# Shaping a minibinder for molybdopterin-guanine dinucleotide biosynthesis protein B

The target is molybdopterin-guanine dinucleotide biosynthesis protein B from Bacillaceae, or possibly one domain of it. The site spans several beta strands and their neighboring helices and loops.

Target sequence: MALGRAMKLLQIVGFSNSGKTTLIEKALQYMVEKGLSVATIKHHGHGKKLLALDTGKDSHRYREAGAVGSAVAASETLQLQVQKKEPWSAEEILSIYEKLDLDGVLIEGFKQEPFPKIAMIRHTEDLTMFEGMENLQAVIYWEAIDGLEKKGISFFHIKEEQAYLEWMYQQLEAKHE

Starting 71-residue minibinder: SIRLTVNADDPDILDIIRRIITRIARRLARRRRRRNGGDDSSAAAVVVVAEFDDDDDDDDRNLLRIIIKLR

Predicted starting complex, target first:
């Protein structure tokens, strides 16, 4: 298959407090332990702003004068911060990731994007908000939902953690053409 | 530590970022392989996290943080 042959994508969508961030963290650990190189796109802690890497006044002054970024490197970690005038988009971040030879990317939110996605829902009535989304592949649900059958969509209860983590792994591990 | 200054309005900002990240990630991967004695059976996994200040309150989504860790 020609599309998606470089890097597999999987979005995690759902309302606030549906468990998206926790799922992404668990899936990342699971996939890395099984040998995948995986990146994430996620929001920094709910209600908190990212702190500048250089918390000194110099970083602040450079940004006001037109400087846009800083980088900090340690023995096994690189941090890079970059500020733009326009909001960052998923596509821009993915274009950066293409250079890193990743197996896949887990994406929190960006529900208007057309990538393969999982919806997390807490309440039965939330299902209708997600059923029509482009490329919905699975639903992880908290409450038991009557009539949980739809062609092409897998359904997992939130307690079936091993099952949906393995399913997610298989989506990113899938063989290229 | 490394400090970088990049023009906010540079039309090539994404390409500059990609070159920086690729160069540094390759250097970190080579350093890890030497510390592990060149073990080929344990390929270094790269964990990359992109975070940005964002919520539904219309706060500015203009700051991106990229964190690269070798596993």
């Amino acid at each position: 298959m020609a599309l998606g042959r470089a890097m597999k994508l999987l979005q995690i969508v759902g309302f606030s407090n549906s468990g998206k961030t926790t799922l992404i963290e668990k899936a990342l650990q699971y996939m890395v332990e099984k040998g995948l190189s995986v990146a994430t796109i996620k929001h920094h802690g709910h209600g908190k702003k990212l702190l500048a890497l250089d918390t000194g006044k110099d970083s602040h002054r450079y940004r006001e004068a037109g400087a846009v970024g800083s980088a900090v490197a340690a023995s096994e970690t690189l941090q890079l911060q970059v500020q733009k005038k326009e909001p960052w988009s998923a596509e821009e971040i993915l274009s950066i990731y293409e250079k890193l030879d990743l197996d896949g990317v887990l994406i929190e939110g960006f529900k208007q994007e057309p990538f393969p996605k999982i919806a997390m829902i807490r309440h039965t009535e939330d299902l209708t908000m997600f059923e029509g989304m482009e490329n919905l592949q699975a639903v992880i649900y908290w409450e038991a939902i009557d009539g949980l059958e739809k062609k092409g969509i897998s359904f997992f209860h939130i307690k079936e953690e091993q099952a949906y983590l393995e399913w997610m792994y298989q989506q990113l591990e899938a063989k290229h053409e | 530590s490394i400090r970088l200054t990049v023009n906010a309005d540079d039309p090539d900002i994404l390409d500059i970022i990609r070159r920086i990240i690729t160069r540094i990630a390759r250097r970190l991967a080579r350093r890890r392989r030497r510390r592990n004695g060149g073990d080929d059976s344990s390929a270094a996994a790269v964990v990359v996290v992109a975070e940005f200040d964002d919520d539904d309150d219309d706060d500015d989504r203009n700051l991106l943080r990229i964190i690269i860790k070798l596993r």

All structures here are computed, and every effect on binding is a prediction from a model's assessment of the interface, not a measurement. Each mutant is compared with the baseline, the best design so far. The starting design has no reliable placement on the target.

## Mutant 1

Q: What does L4->I do in the binder's first strand?

A: It is predicted to be tolerated, without benefit. Neither isomer gives a trustworthy pose, so the baseline stays.

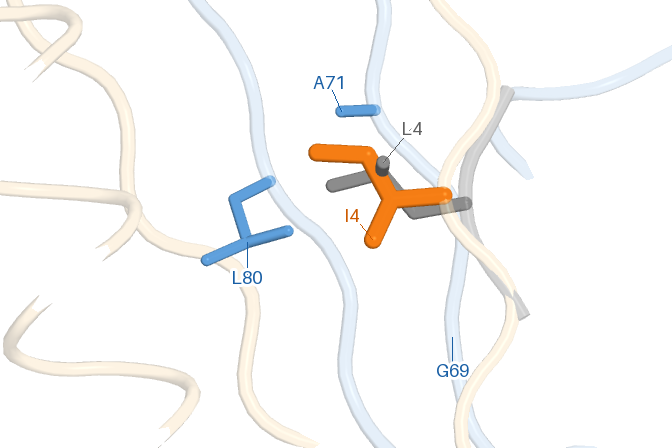
L4->I near target G69, A71 and L80, with the old side chain gray, the new orange and target residues blue. Dashes in these pictures mark polar contacts in a single prediction; the text counts only contacts that most of the models share.

## Mutant 2

Q: How about R35->S in the binder's helix?

A: No change is expected. Removing this long, positive side chain leaves placement uncertain, and R35 remains.

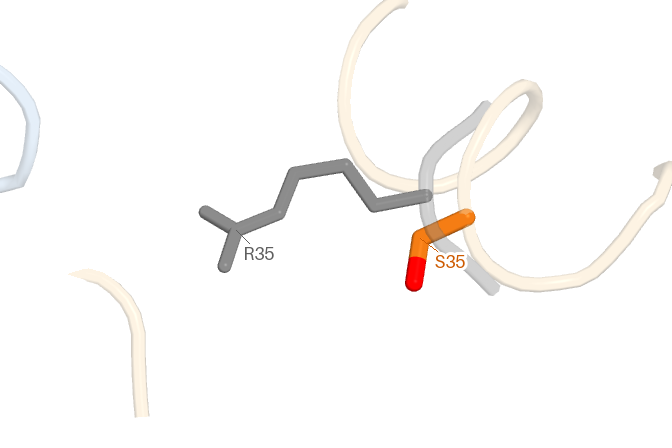
R35->S, with the old binder laid onto the new pose and no target residue nearby.

## Mutant 3

Q: What if first-strand N7->V accompanies second-strand V49->A?

A: The pair is expected to hurt and is dropped. Neither design docks convincingly, so contacts cannot explain why.

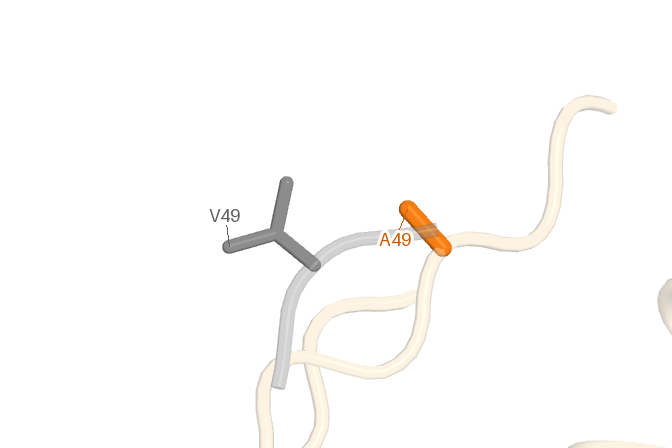
V49->A, with the old binder laid onto the new pose and no target residue nearby.

## Mutant 4

Q: Does I24->L in the helix matter?

A: The prediction is neutral. Moving the side chain's branch point leaves the pose unresolved, and I24 stays.

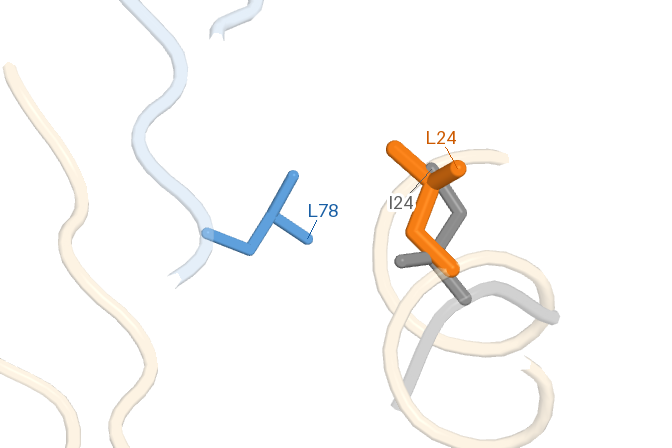
I24->L beside target L78.

## Mutant 5

Q: What happens with R65->Q in the third strand?

A: It is predicted to be advantageous and becomes the baseline. The binder now has a credible pose, with Q65 resting against target L50, A52, L53 and Q81 and hydrogen-bonding to the L51 and L53 backbone. A neutral amide may suit this largely nonpolar patch better than a longer, charged arginine.

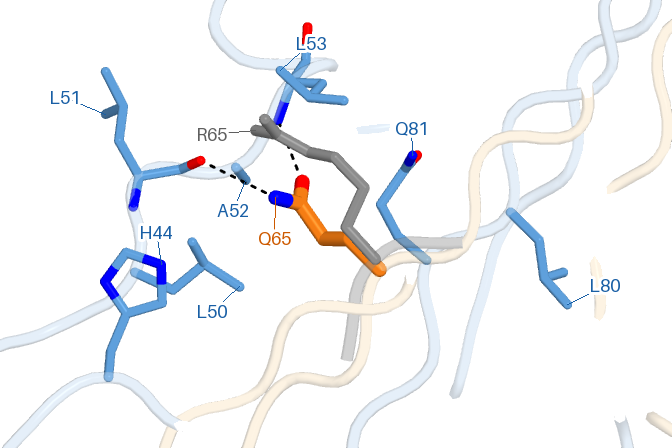
R65->Q among target L50, L51, A52, L53 and Q81.

## Mutant 6

Q: And D55->G, in the loop between the second and third strands?

A: This is expected to help and is kept. Aspartate has no consistent partner, and glycine only grazes target K49. However, binder D53 gains a salt bridge to that lysine, and binder D54 a backbone hydrogen bond. Glycine's flexibility plausibly lets its neighbors reach.

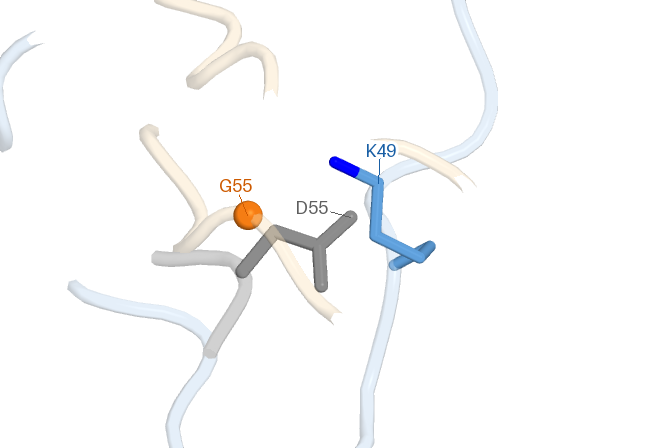
D55->G beside target K49.

## Mutant 7

Q: How does helix substitution I17->V fare with second-strand V48->I and E51->Q?

A: The trio is predicted to be damaging and is discarded. Binder position 17 loses target W88, 48 loses target L100, and 51 stops packing against target H44, though its hydrogen bond survives. Binder D53's salt bridge also goes. No single substitution can be blamed.

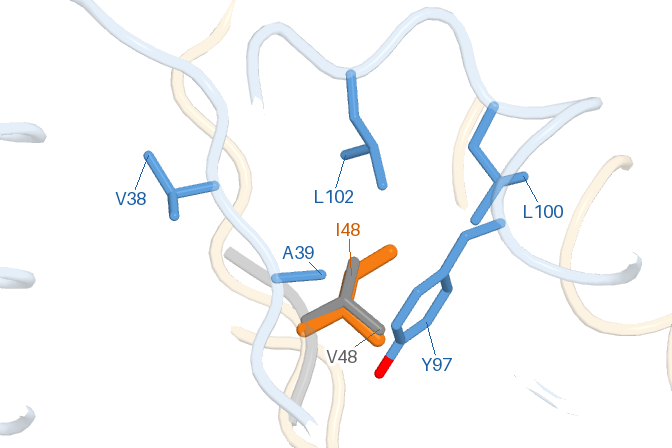
V48->I near target V38, A39, Y97 and L100.

## Mutant 8

Q: What about L14->V in the helix plus N62->S in the third strand?

A: Together they are expected to help, and both carry forward. Binder position 14 trades target I96 for W88. Serine keeps the backbone pairing with target K84, but replaces asparagine's hydrogen bonds to the target's K84–E86 backbone with bonding to that of W88. Closer engagement of this tryptophan may be the benefit, through either substitution.

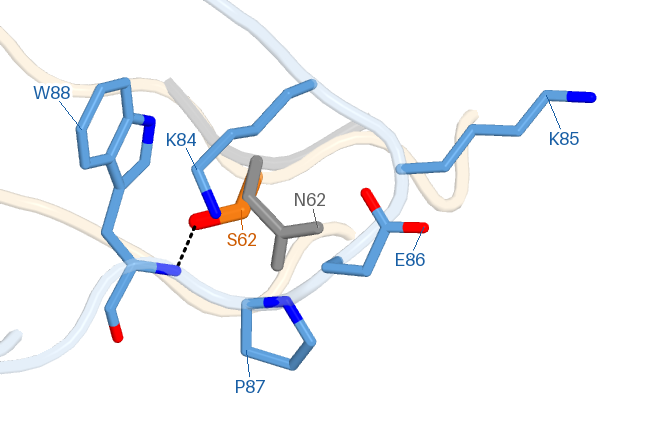
N62->S alongside target K84 through W88.

## Mutant 9

Q: What follows from D54->N in the loop?

A: Predicted binding suffers, so D54 stays. Aspartate touches and hydrogen-bonds to target H43, whereas asparagine turns to target P87 and W88, where binder S62 loses contacts. The carboxylate probably makes a better histidine partner.

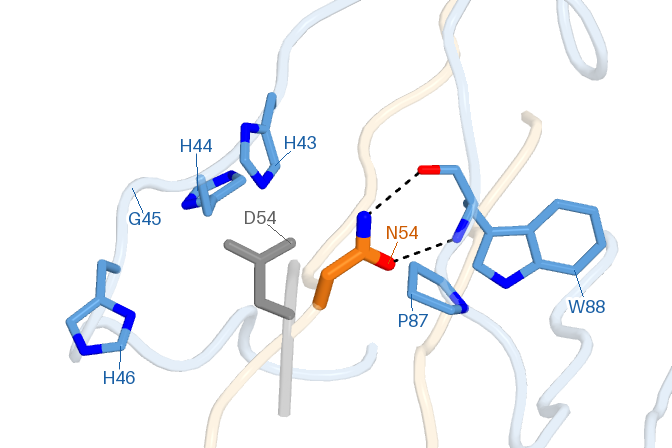
D54->N near target H43, P87 and W88.

## Mutant 10

Q: How do V49->T and A50->K play out in the second strand?

A: They are predicted to be severely damaging and are rejected. In the baseline, V49 only brushes the target, while A50 pairs with the target's T40 and K42 backbone and nestles against its Y97. The mutant has no dependable pose. Crowding a charged lysine into alanine's space is a plausible cause, though threonine may contribute.

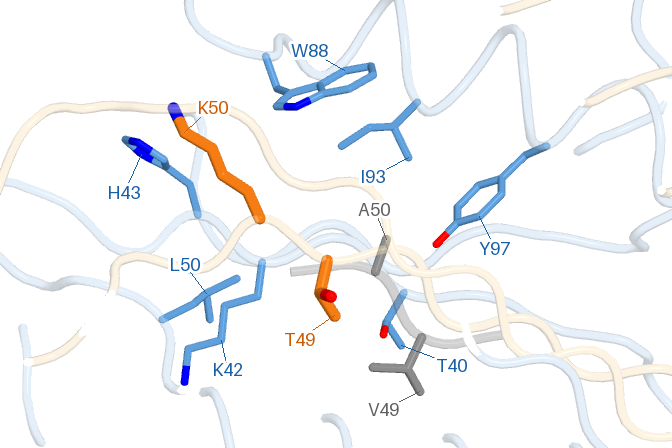
A50->K and V49->T laid onto the earlier pose, near target T40, K42, I93 and Y97.

## Mutant 11

Q: What do I66->L and I68->V do in the third strand?

A: The pair is predicted to be tolerated, leaving the baseline unchanged. Backbone pairing with target L80 and L78 survives, while these side chains lose target L80, I96 and L100. New contacts from binder L28 to target S75 and T77 may compensate.

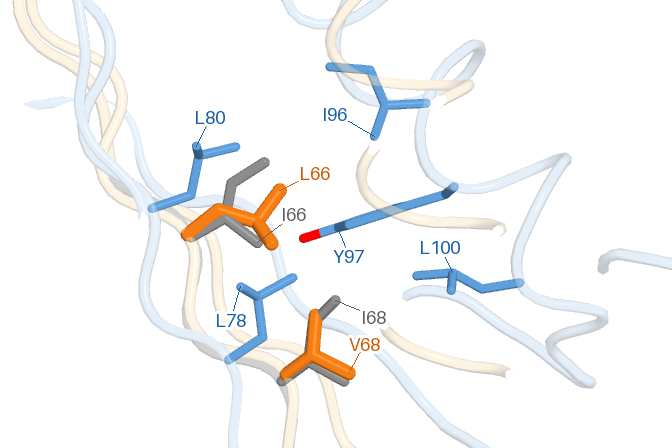
I66->L and I68->V near target L78, L80, I96 and L100.

## Mutant 12

Q: What if loop substitutions D53->H and D54->Y join third-strand L64->Y?

A: This is expected to hurt badly, and none is kept. The baseline's D53 forms a salt bridge with target K49, its D54 bonds to target H43, and its L64 lies against target W88 and I93. With bulkier rings, placement becomes unreliable, perhaps through lost charge, crowding or both.

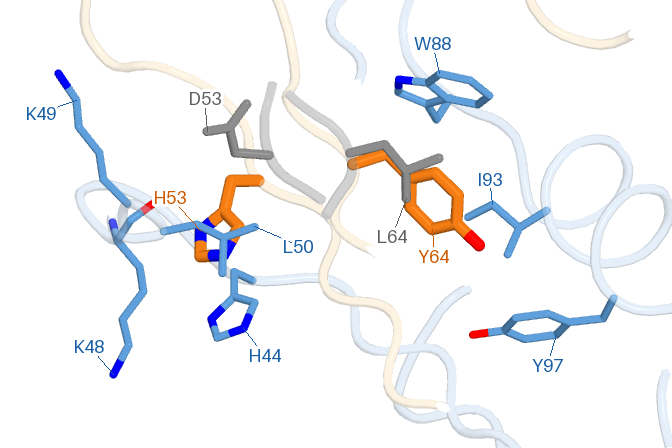
L64->Y and D53->H near target K49, L50, W88 and I93.

## Mutant 13

Q: How does third-strand L63->Q fare?

A: It is predicted to be damaging, so leucine remains. Glutamine hydrogen-bonds to target Q81 and Q83 but gives up leucine's packing against target L50 and A52. The polar bonds apparently do not repay the lost hydrophobic contact.

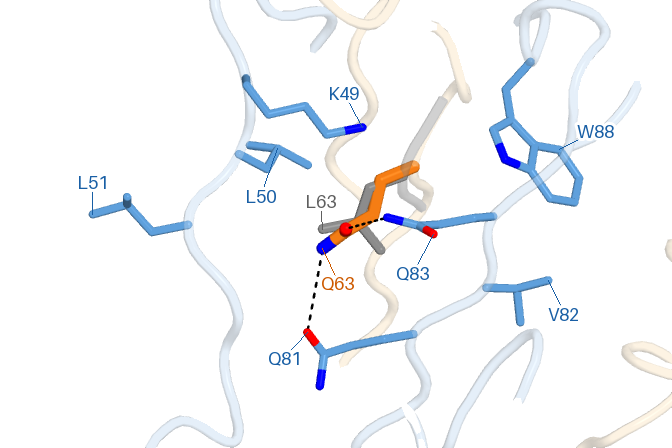
L63->Q near target L50, Q81 and Q83.

## Mutant 14

Q: What comes of first-strand T5->H and V6->I with third-strand I66->L?

A: The combination is expected to help and becomes the baseline. Binder position 5 stays peripheral, I6 adds target S70 while losing its pairing with target V68, and L66 lets go of target I96. Binder A8 and D10 gain hydrogen bonds to the target's A67 backbone. A better-seated first strand may explain the gain, but no substitution is tested alone.

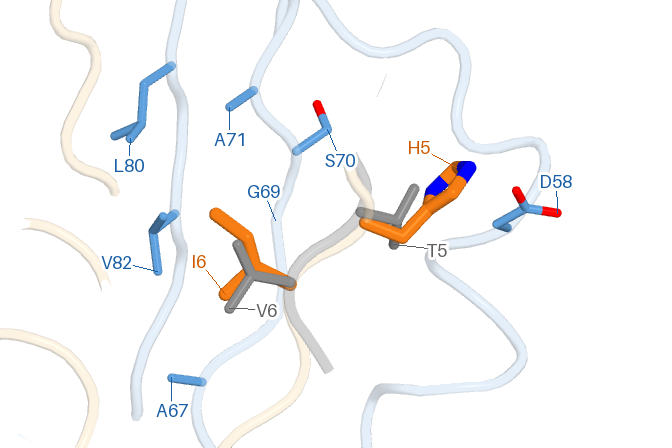
V6->I and T5->H near target A67, G69 and S70.

## Mutant 15

Q: Suppose the reversals H5->T and L66->I come with I13->V in the helix?

A: That is expected to hurt, and the baseline holds. Binder I13 touches target A67, V82, K84 and W88, but valine reaches only K84. The bonds from binder A8 and D10 to target A67 vanish too. Lost helix packing may matter, although the reversals cloud the cause.

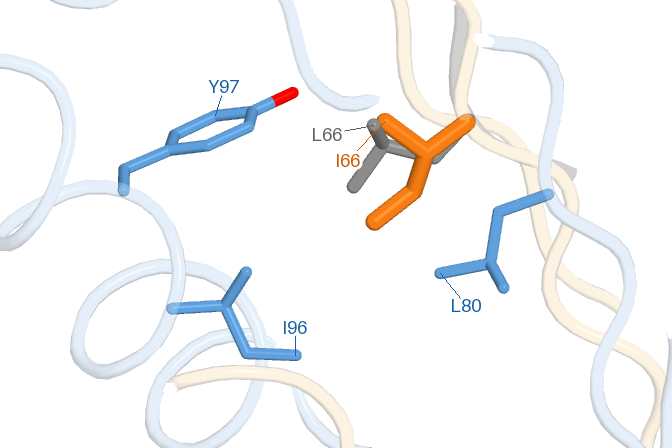
L66->I near target L80, I96 and Y97.

## Mutant 16

Q: What about second-strand F52->V with loop substitutions A45->R and D57->N?

A: The set is predicted to be damaging and is dropped. Valine preserves backbone pairing but loses the ring's packing against target I41, K42 and S89. Binder position 45 shifts from grazing target L36 and S37 to touching G35, and binder position 57 still lacks a steady partner. An underfilled pocket seems likeliest, though it is not isolated.

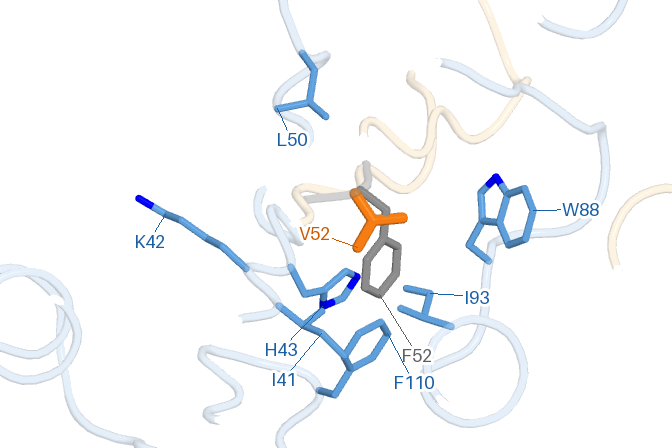
F52->V among target I41, H43, W88, I93 and F110.

## Mutant 17

Q: What do second-strand E51->W and third-strand L63->Y bring?

A: They are expected to hurt, and neither is adopted. Tryptophan forfeits glutamate's hydrogen bond to target H44, while tyrosine bonds to target Q83 but leaves L50 and A52. The second strand also loses backbone bonds to target S37 and V38, suggesting that the added bulk disturbs its fit.

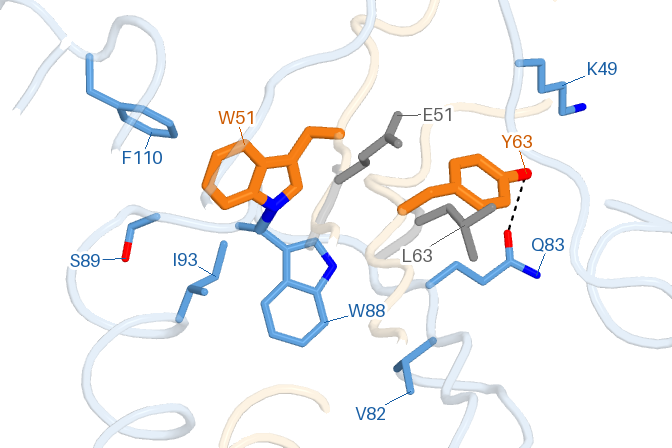
L63->Y and E51->W, with target K49, Q83 and W88 among the residues shown.

## What this target wants

The best design is mutant 14, with a confidently modelled interface and far better predicted binding than the start. It carries T5->H, V6->I, L14->V, D55->G, N62->S, R65->Q and I66->L.

Final sequence: SIRLHINADDPDIVDIIRRIITRIARRLARRRRRRNGGDDSSAAAVVVVAEFDDGDDDDDRSLLQLIIKLR

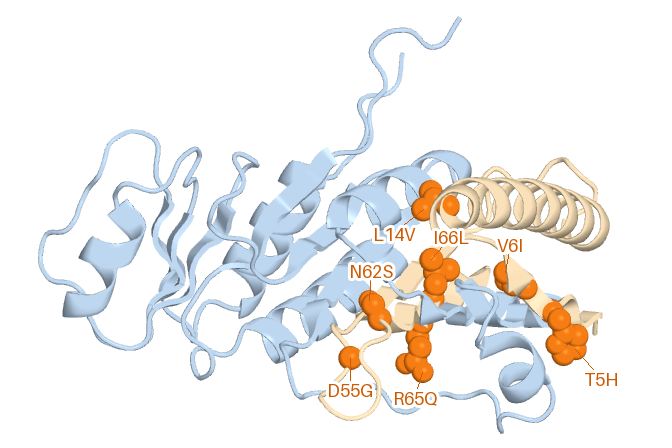
The final complex, with the target pale blue, the binder pale orange and changed side chains as orange spheres.

The predictions favor a binder that pairs backbone to backbone with the target. Its first strand follows target A67–A73, its second V38–H44, and its third E76–K84.

Hydrophobic side chains fill in around this framework. The favored binder has aromatic F52 against target I41, W88 and F110, small A50 beside target I93, and aliphatic I13, I17 and L64 around target W88. Its L63 covers target L50 and A52.

Among polar positions, the predictions favor neutral Q65 by the target's L50–L51 loop and acidic D54 at target H43, with flexible G55 next in the binder's loop. Binder E51 and S62 supply hydrogen bonds to target H44 and W88, respectively.

The predictions argue against arginine at binder position 65, asparagine at 54 and glutamine at 63. With less certainty, because the substitutions come in groups, they also discourage shrinking I13, I17 or F52, placing lysine at 50, and adding bulky rings at 51, 53, 54, 63 or 64.